# A nanobody against a globin domain

An aspartate stands on one helix of the target, a globin domain-containing protein from Pseudomonadota, its charge set among a phenylalanine, a leucine and an isoleucine. The starting nanobody (VHH) covers this mixed surface with all three CDR loops. Nothing here is measured: the structures and the effects on binding are a prediction model's presumably reasonable guesses.

Target sequence: MIADQIVSCLEQVGDRCKDPTALVYERLFSANPEMKPLFIMDGNDAVKGQMLFQVLDGIIDFVGDRRYAETLFLSELINHDIIGVPPRVFSTFFRTIMETFRDIMGADWTAEFDQAWAQLLSDLDEMIREKAEVA

Starting nanobody: QVQLQESGGGLVQAGGSLRLSCAASGTDKDILSMGWYRQAPGKQREWVAGILFKVFIHYADFVKGRFTISRDNAKNTVFLQMNSLKPEDTAVYYCNRASSPPLEDLLPWGKGTQVTVSS

Backbone model:
Amino acid sequence: MIADQIVSCLEQVGDRCKDPTALVYERLFSANPEMKPLFIMDGNDAVKGQMLFQVLDGIIDFVGDRRYAETLFLSELINHDIIGVPPRVFSTFFRTIMETFRDIMGADWTAEFDQAWAQLLSDLDEMIREKAEVA
Amino acid sequence: QVQLQESGGGLVQAGGSLRLSCAASGTDKDILSMGWYRQAPGKQREWVAGILFKVFIHYADFVKGRFTISRDNAKNTVFLQMNSLKPEDTAVYYCNRASSPPLEDLLPWGKGTQVTVSS
């Protein structure tokens, strides 16, 4: 299903770019400059790298067994909403990840990758909308 | 239930090297993201390094350039090569998922492995 495509995509992206953290955040802030103040007060890439790993790890669980991904993302939505980071920032972040990885893959970005990521983003948006309504 | 076993710690002089290992058992599934953490007496556990699959790698700023994380996919084992050790690196080192805050309860923590760096 989409899990195999998402995992394959992550492996191939990682082969080409060992640490995509800077590329993801540069793209996010270039397209959404108002978000820059929302994302960190410590000013270093270590925290941003940990956040990206957490999101990617959650995505892998989400497309698989969903043991903890919904709880993880809901907890992050609540914690970030308290400090002024609204839920829609998460949707933007997920899309930015996909767009960054698509650029890294270039001509090797397959139709199967595209379809899997579109489905993933749609499912994540639905989860966020449902969890935000309950909260 | 997943069980994590750290090894490879010891006593070493400043400037020395150690190689830590972490074996994961008790699961049929690959653990795709792994990381190293450390905890010195009286301090909070802090993230040291993470590896997703075998290719995405990120290090905390304090260890940049001195440590290298790697893994053996066939054995579900992750490693931390620690070079140019400083007394400040003295801590118990743990492995777990490379997720960031809140991190402590994603997998049961192992006993850790003590690293002691003398000046």

Numbering runs sequentially along each chain, without an antibody scheme. Each step is compared with the parent sequence, the best design so far, which changes only when a variant ranks better.

## Step 1: R97W + S100E

Binder Arg97, in CDR3, forms a salt bridge with target Asp57 and a hydrogen bond to Tyr68, near the like-charged Arg67. Binder Ser100 grazes target Gln54.

The ranking hardly moves. The tryptophan rests against target Tyr68, and the glutamate stays peripheral. New packing and relief of repulsion may offset the lost salt bridge.

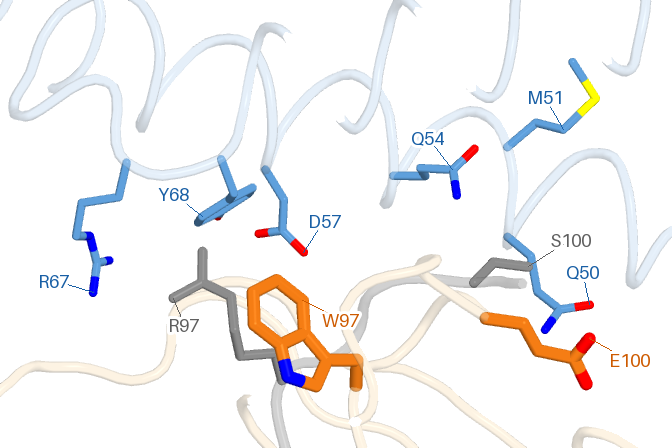
R97W + S100E near target Gln54, Asp57, Arg67 and Tyr68, with old side chains gray, new ones orange and target residues blue. Here and below, any dashes link polar atoms that lie close in one sampled model; some don't hold up in repeat predictions, and the text doesn't count them.

## Step 2: I57K + R97N

Binder Ile57, in CDR2, pairs its backbone with that of target Lys18, while binder Arg97 bridges to target Asp57.

The pair is expected to hurt binding. The variant cannot be placed reliably, so contacts offer no explanation.

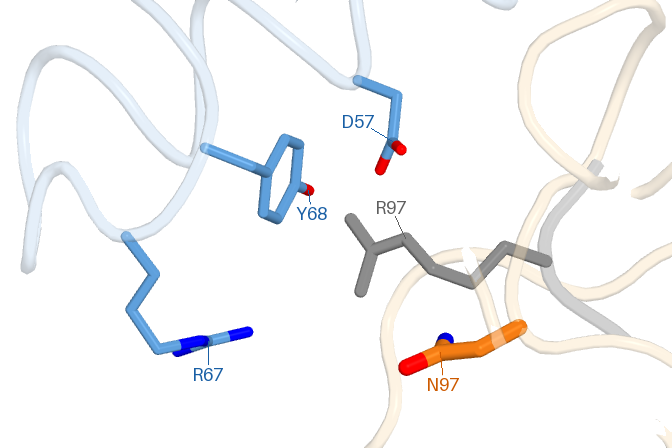
R97N, laid onto the parent's pose, near target Asp57, Arg67 and Tyr68.

## Step 3: F53L + F56M

In CDR2, binder Phe53 covers target Val7, Leu10, Glu11 and Ile60, and binder Phe56 meets target Leu10, Val13, Gly14 and Pro20.

The result is a predicted gain, and both substitutions are kept. The leucine retains target Leu10 and Ile60; the methionine keeps its predecessor's partners and reaches target Phe101. Flexible aliphatic chains may fit this patch better than two rigid rings.

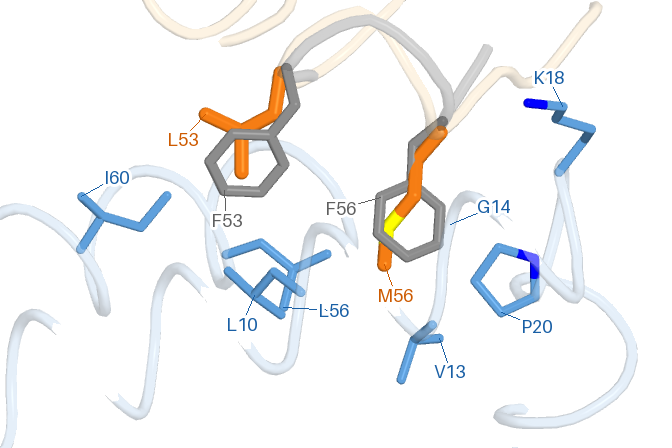
F53L + F56M among target Leu10, Val13, Gly14, Pro20 and Ile60.

## Step 4: H58Y

Binder His58, in CDR2, hydrogen-bonds to target Asp19 and lies against Thr21, Gly49 and Phe53.

Tyrosine ranks worse. It meets target Gln50 and Phe53 in a shifted pose, and binder Met56 loses target Leu10, Val13 and Gly14. The larger ring probably cannot reproduce histidine's polar fit.

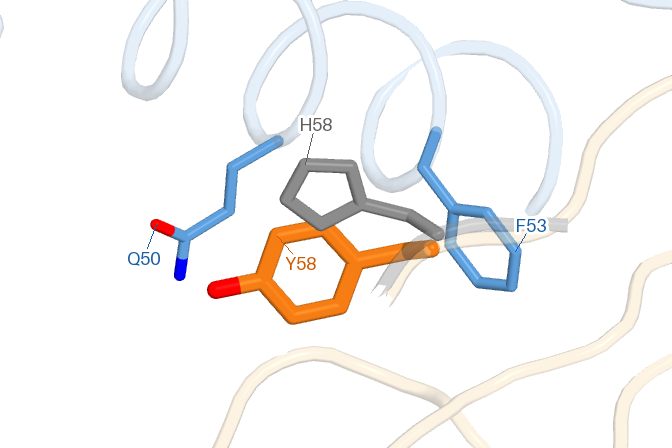
H58Y beside target Gln50 and Phe53, with the parent laid onto the new pose.

## Step 5: Y59W

Binder Tyr59, at the end of CDR2, only brushes target Asp19.

Tryptophan is predicted to diminish binding. Its contact is equally marginal, while the distant binder Ser99 loses a hydrogen bond to target Asp57. No local cause is evident.

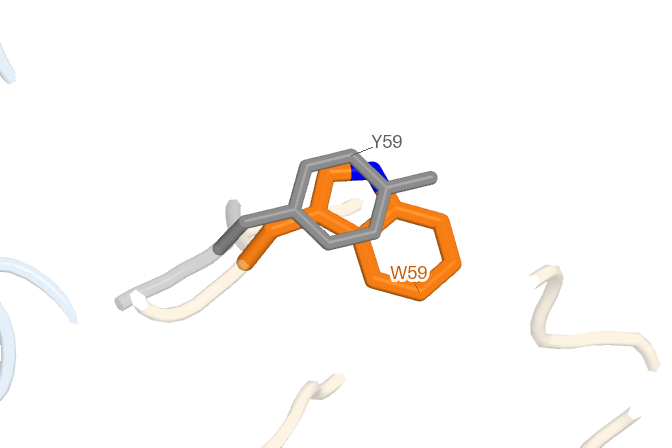
Y59W, with no target residue near enough to draw.

## Step 6: A98L

Binder Ala98, in CDR3, scarcely reaches target Gln50 and Phe53.

Leucine is expected to help and joins the parent sequence. It presses against target Phe53 and Asp57, and its backbone hydrogen-bonds to Gln54. The longer side chain plausibly fills space that alanine leaves empty.

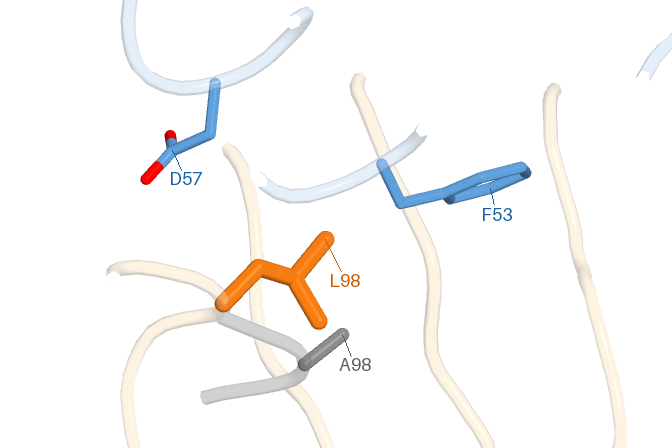
A98L beside target Phe53 and Asp57.

## Step 7: I57T + L98N

Binder Ile57 makes the backbone link to target Lys18; binder Leu98 contacts target Phe53, Gln54 and Asp57.

Predicted binding is essentially unchanged. Threonine preserves the link, and asparagine still touches target Phe53, suggesting that filling this space may matter more than hydrophobicity.

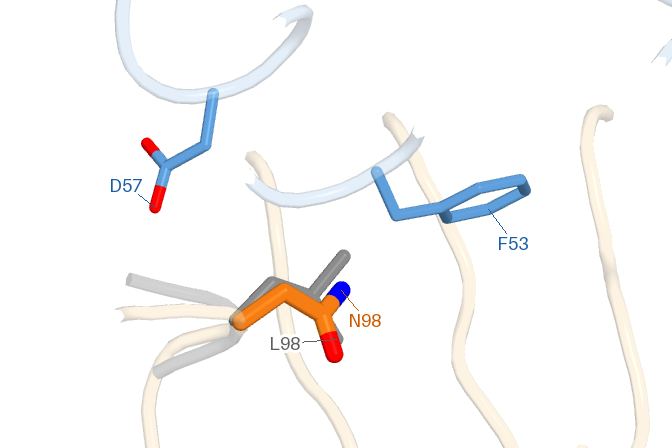
L98N beside target Phe53 and Asp57.

## Step 8: L52H + L106R

Binder Leu52, in CDR2, nestles among target Phe53, Leu56, Asp57 and Ile60. Binder Leu106, in CDR3, leans on target Tyr68.

A large predicted loss follows. Histidine hydrogen-bonds to target Asp57 but loses Ile60, and arginine finds no stable partner. Either burial of a polar ring or loss of the CDR3 packing could be responsible.

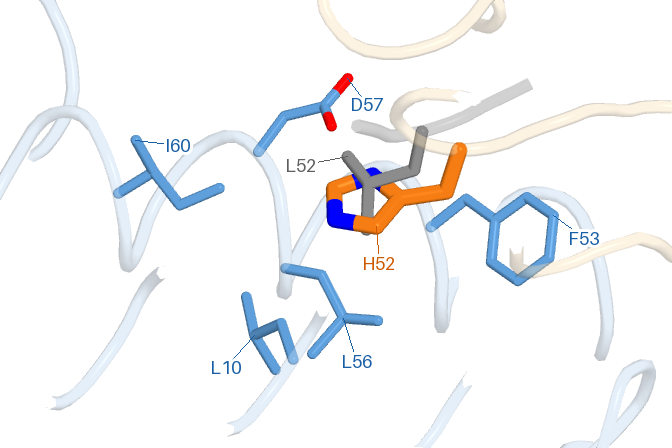
L52H among target Phe53, Leu56, Asp57 and Ile60.

## Step 9: L52F + S99L

Binder Leu52 occupies the hydrophobic patch beside target Asp57, to which binder Ser99, in CDR3, hydrogen-bonds through both side chain and backbone.

This variant ranks worse. Phenylalanine additionally reaches target Leu10, while the new leucine trades the Asp57 bonds for contacts with target Gln54 and Tyr68. Crowding or a less satisfied carboxylate may outweigh the added packing.

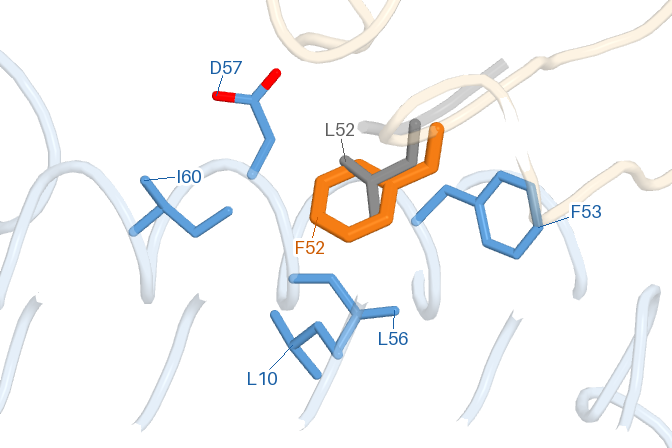
L52F among target Leu10, Phe53, Leu56, Asp57 and Ile60.

## Step 10: L52F + V55W

The same substitution of binder Leu52 now accompanies one at binder Val55, a CDR2 residue resting on target Gly14.

Together they are expected to hurt badly, and no dependable pose emerges. Two enlarged side chains may be more than this loop can fit against the target.

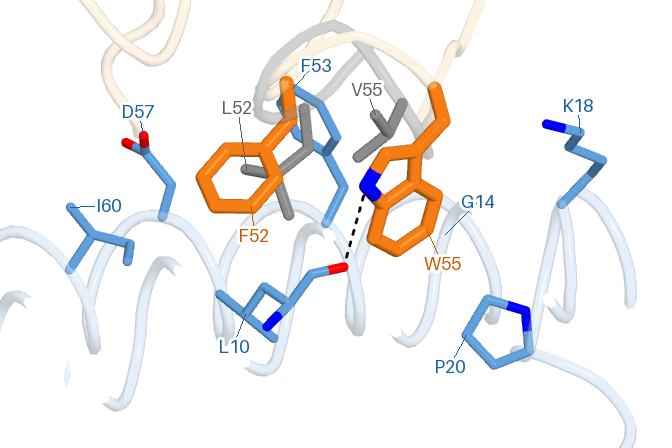
L52F + V55W near target Leu10, Gly14, Pro20 and Phe53.

## Step 11: L52I + K54N

Binder Leu52 touches target Phe53, Leu56, Asp57 and Ile60, whereas its CDR2 neighbor Lys54 has no lasting contact.

The pair is predicted to boost binding and is carried forward. Isoleucine touches just target Phe53 and Leu56, asparagine remains free, and binder Met56 reaches target Phe101 again, a contact lost in step 6. The loop may settle better, though neither substitution can be credited alone.

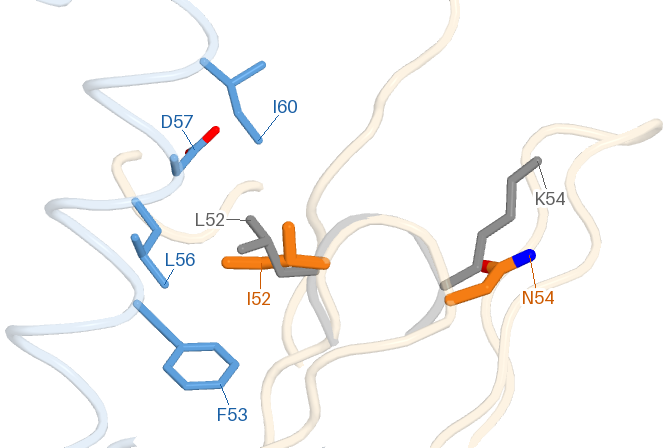
L52I + K54N near target Phe53, Leu56, Asp57 and Ile60.

## Step 12: D30R + V55S + P102S

Binder Asp30, in CDR1, has no regular partner. Binder Val55 lies on target Glu11 and Gly14, and binder Pro102, in CDR3, on target Leu72.

The variant ranks level with the parent sequence. The arginine stays unengaged, binder Ser55 keeps target Gly14, and binder Ser102 hydrogen-bonds to target Glu76. These exchanges may cancel.

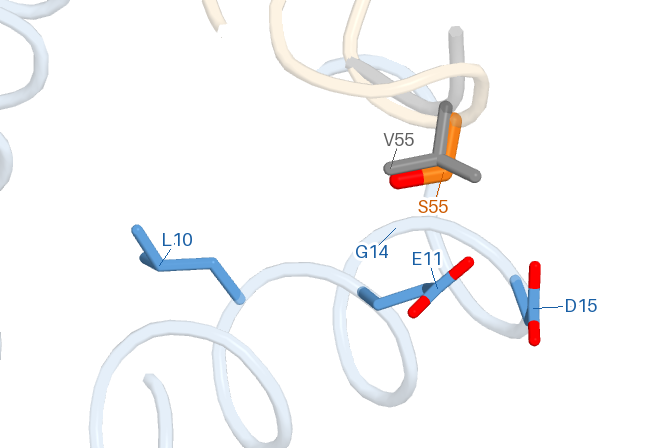
V55S near target Leu10, Glu11, Gly14 and Asp15.

## Step 13: L32I + I52E

Binder Leu32, in CDR1, skims target Ile60; binder Ile52 sits against target Phe53 and Leu56.

The outcome is a predicted loss. Both new side chains contact target Ile60, but the glutamate also lies close to target Asp57. Repulsion between carboxylates in hydrophobic surroundings is a likely cause.

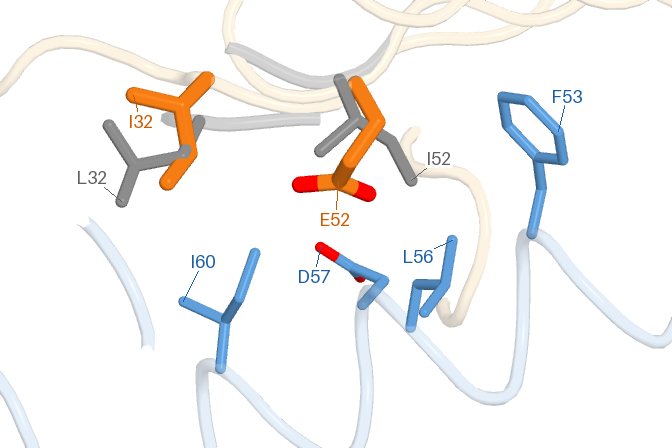
L32I + I52E near target Phe53, Leu56, Asp57 and Ile60.

## Step 14: L32E + P102Y

Binder Leu32 makes glancing contact with target Ile60, and binder Pro102 rests on target Leu72.

Neither gain nor loss is predicted. Glutamate meets target Ile60, while tyrosine hydrogen-bonds to target Gln54 and spreads over Leu72 and Glu76. Added contact alone is apparently insufficient.

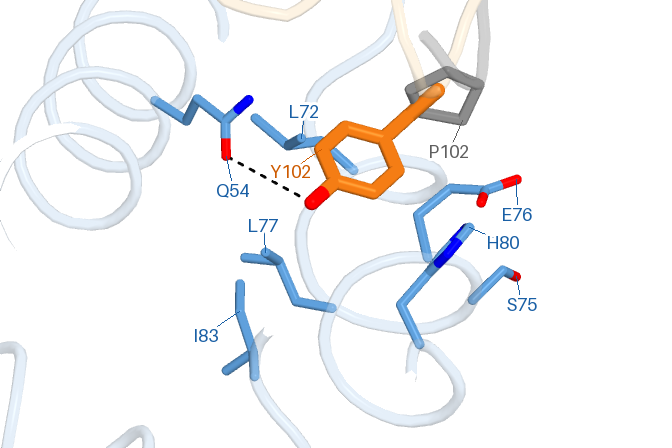
P102Y near target Gln54, Leu72 and Glu76.

## Step 15: V55S + R97N + P102S

Binder Val55 touches target Glu11 and Gly14, binder Arg97 pairs with target Asp57 near Arg67 and Tyr68, and binder Pro102 meets target Leu72.

The trio ranks better and becomes the parent sequence. Binder Ser55 keeps valine's partners, while binder Asn97 and Ser102 hydrogen-bond to target Asp57 and Gln54, respectively. Asparagine may serve the carboxylate without repelling target Arg67. The same serines bring no gain in step 12, which points toward R97N, but D30R clouds that comparison. The loss in step 2 might then reflect I57K or the different parent.

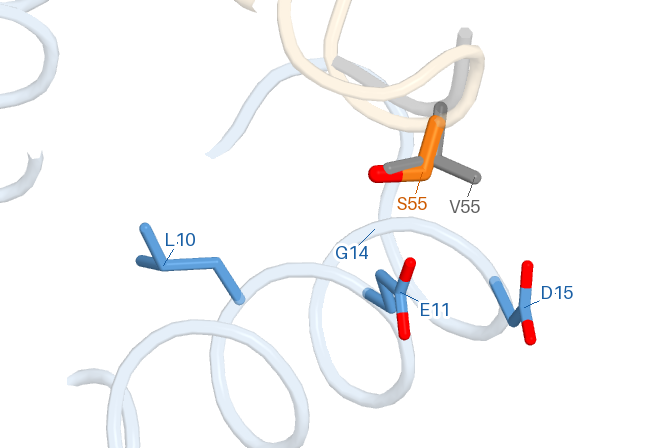
V55S beside target Leu10, Glu11, Gly14 and Asp15.

## Step 16: S55L + L98K

Binder Ser55 lies on target Glu11 and Gly14; binder Leu98 engages target Phe53, Gln54 and Asp57.

These substitutions are predicted to diminish binding. The pose shifts, with leucine entering the patch around target Val13 and Pro20 and lysine moving to target Tyr68. Binder Lys29 loses its salt bridge to target Asp65. Added bulk or charge may be displacing the nanobody.

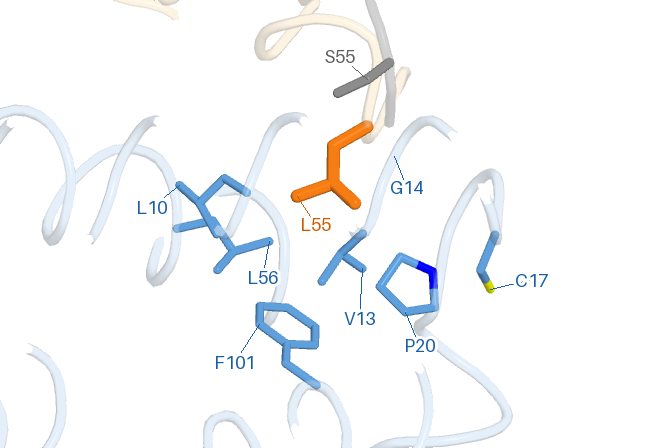
S55L among target Leu10, Val13, Gly14 and Pro20.

## Step 17: S33G

Binder Ser33, in CDR1, sits against target Asp57 and hydrogen-bonds to it.

The prediction holds steady, and serine stays. Glycine hardly reaches the aspartate, while binder Leu32 gains contact with target Ile60. The carboxylate's other partners may make this bond dispensable.

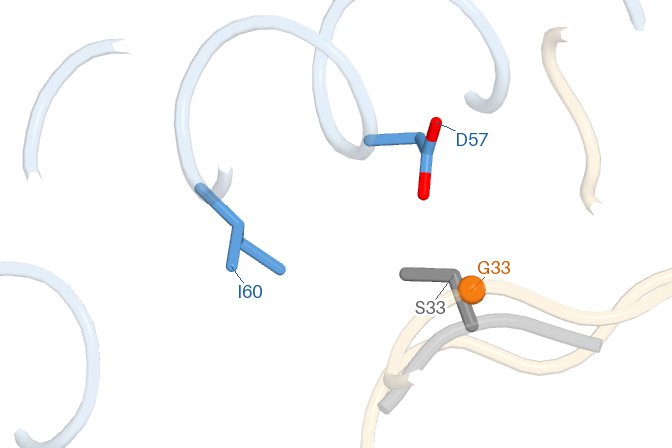
S33G near target Asp57 and Ile60.

## What this target wants

The best design comes from step 15 and carries L52I + F53L + K54N + V55S + F56M + R97N + A98L + P102S. It ranks far better than the start, with a confidently predicted interface.

Final nanobody: QVQLQESGGGLVQAGGSLRLSCAASGTDKDILSMGWYRQAPGKQREWVAGIILNSMIHYADFVKGRFTISRDNAKNTVFLQMNSLKPEDTAVYYCNNLSSPSLEDLLPWGKGTQVTVSS

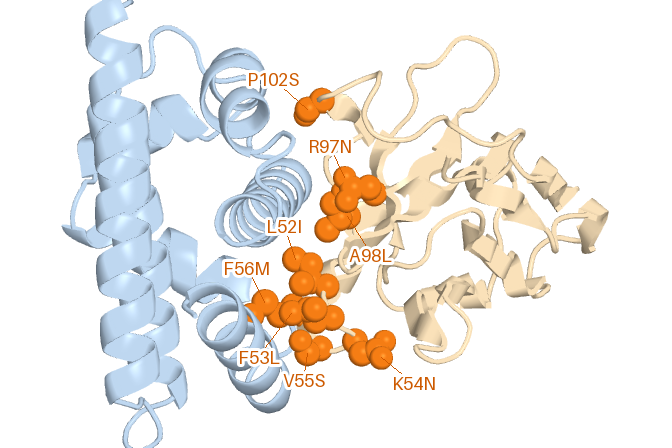
The final complex, with the target pale blue, the binder pale orange and side chains that differ from the start as orange spheres.

In CDR2, the predictions favor moderately sized aliphatic side chains: binder Ile52 on target Phe53 and Leu56, and binder Leu53 and Met56 around target Leu10. They also favor a small residue at binder position 55 and binder His58 against target Asp19, with binder position 57 keeping its backbone link to target Lys18.

Around target Asp57, the favored design uses neutral hydrogen-bond donors, binder Ser33, Asn97 and Ser99, although the first appears dispensable. Binder Leu98 fills the adjoining space, and binder Lys29 retains a salt bridge to target Asp65.

The predictions disfavor tyrosine at binder position 58 and tryptophan at 59. On the weaker evidence of combined substitutions, they also disfavor aromatic or acidic residues at binder position 52, bulk at 55, lysine at 57 or 98, and leucine at 99.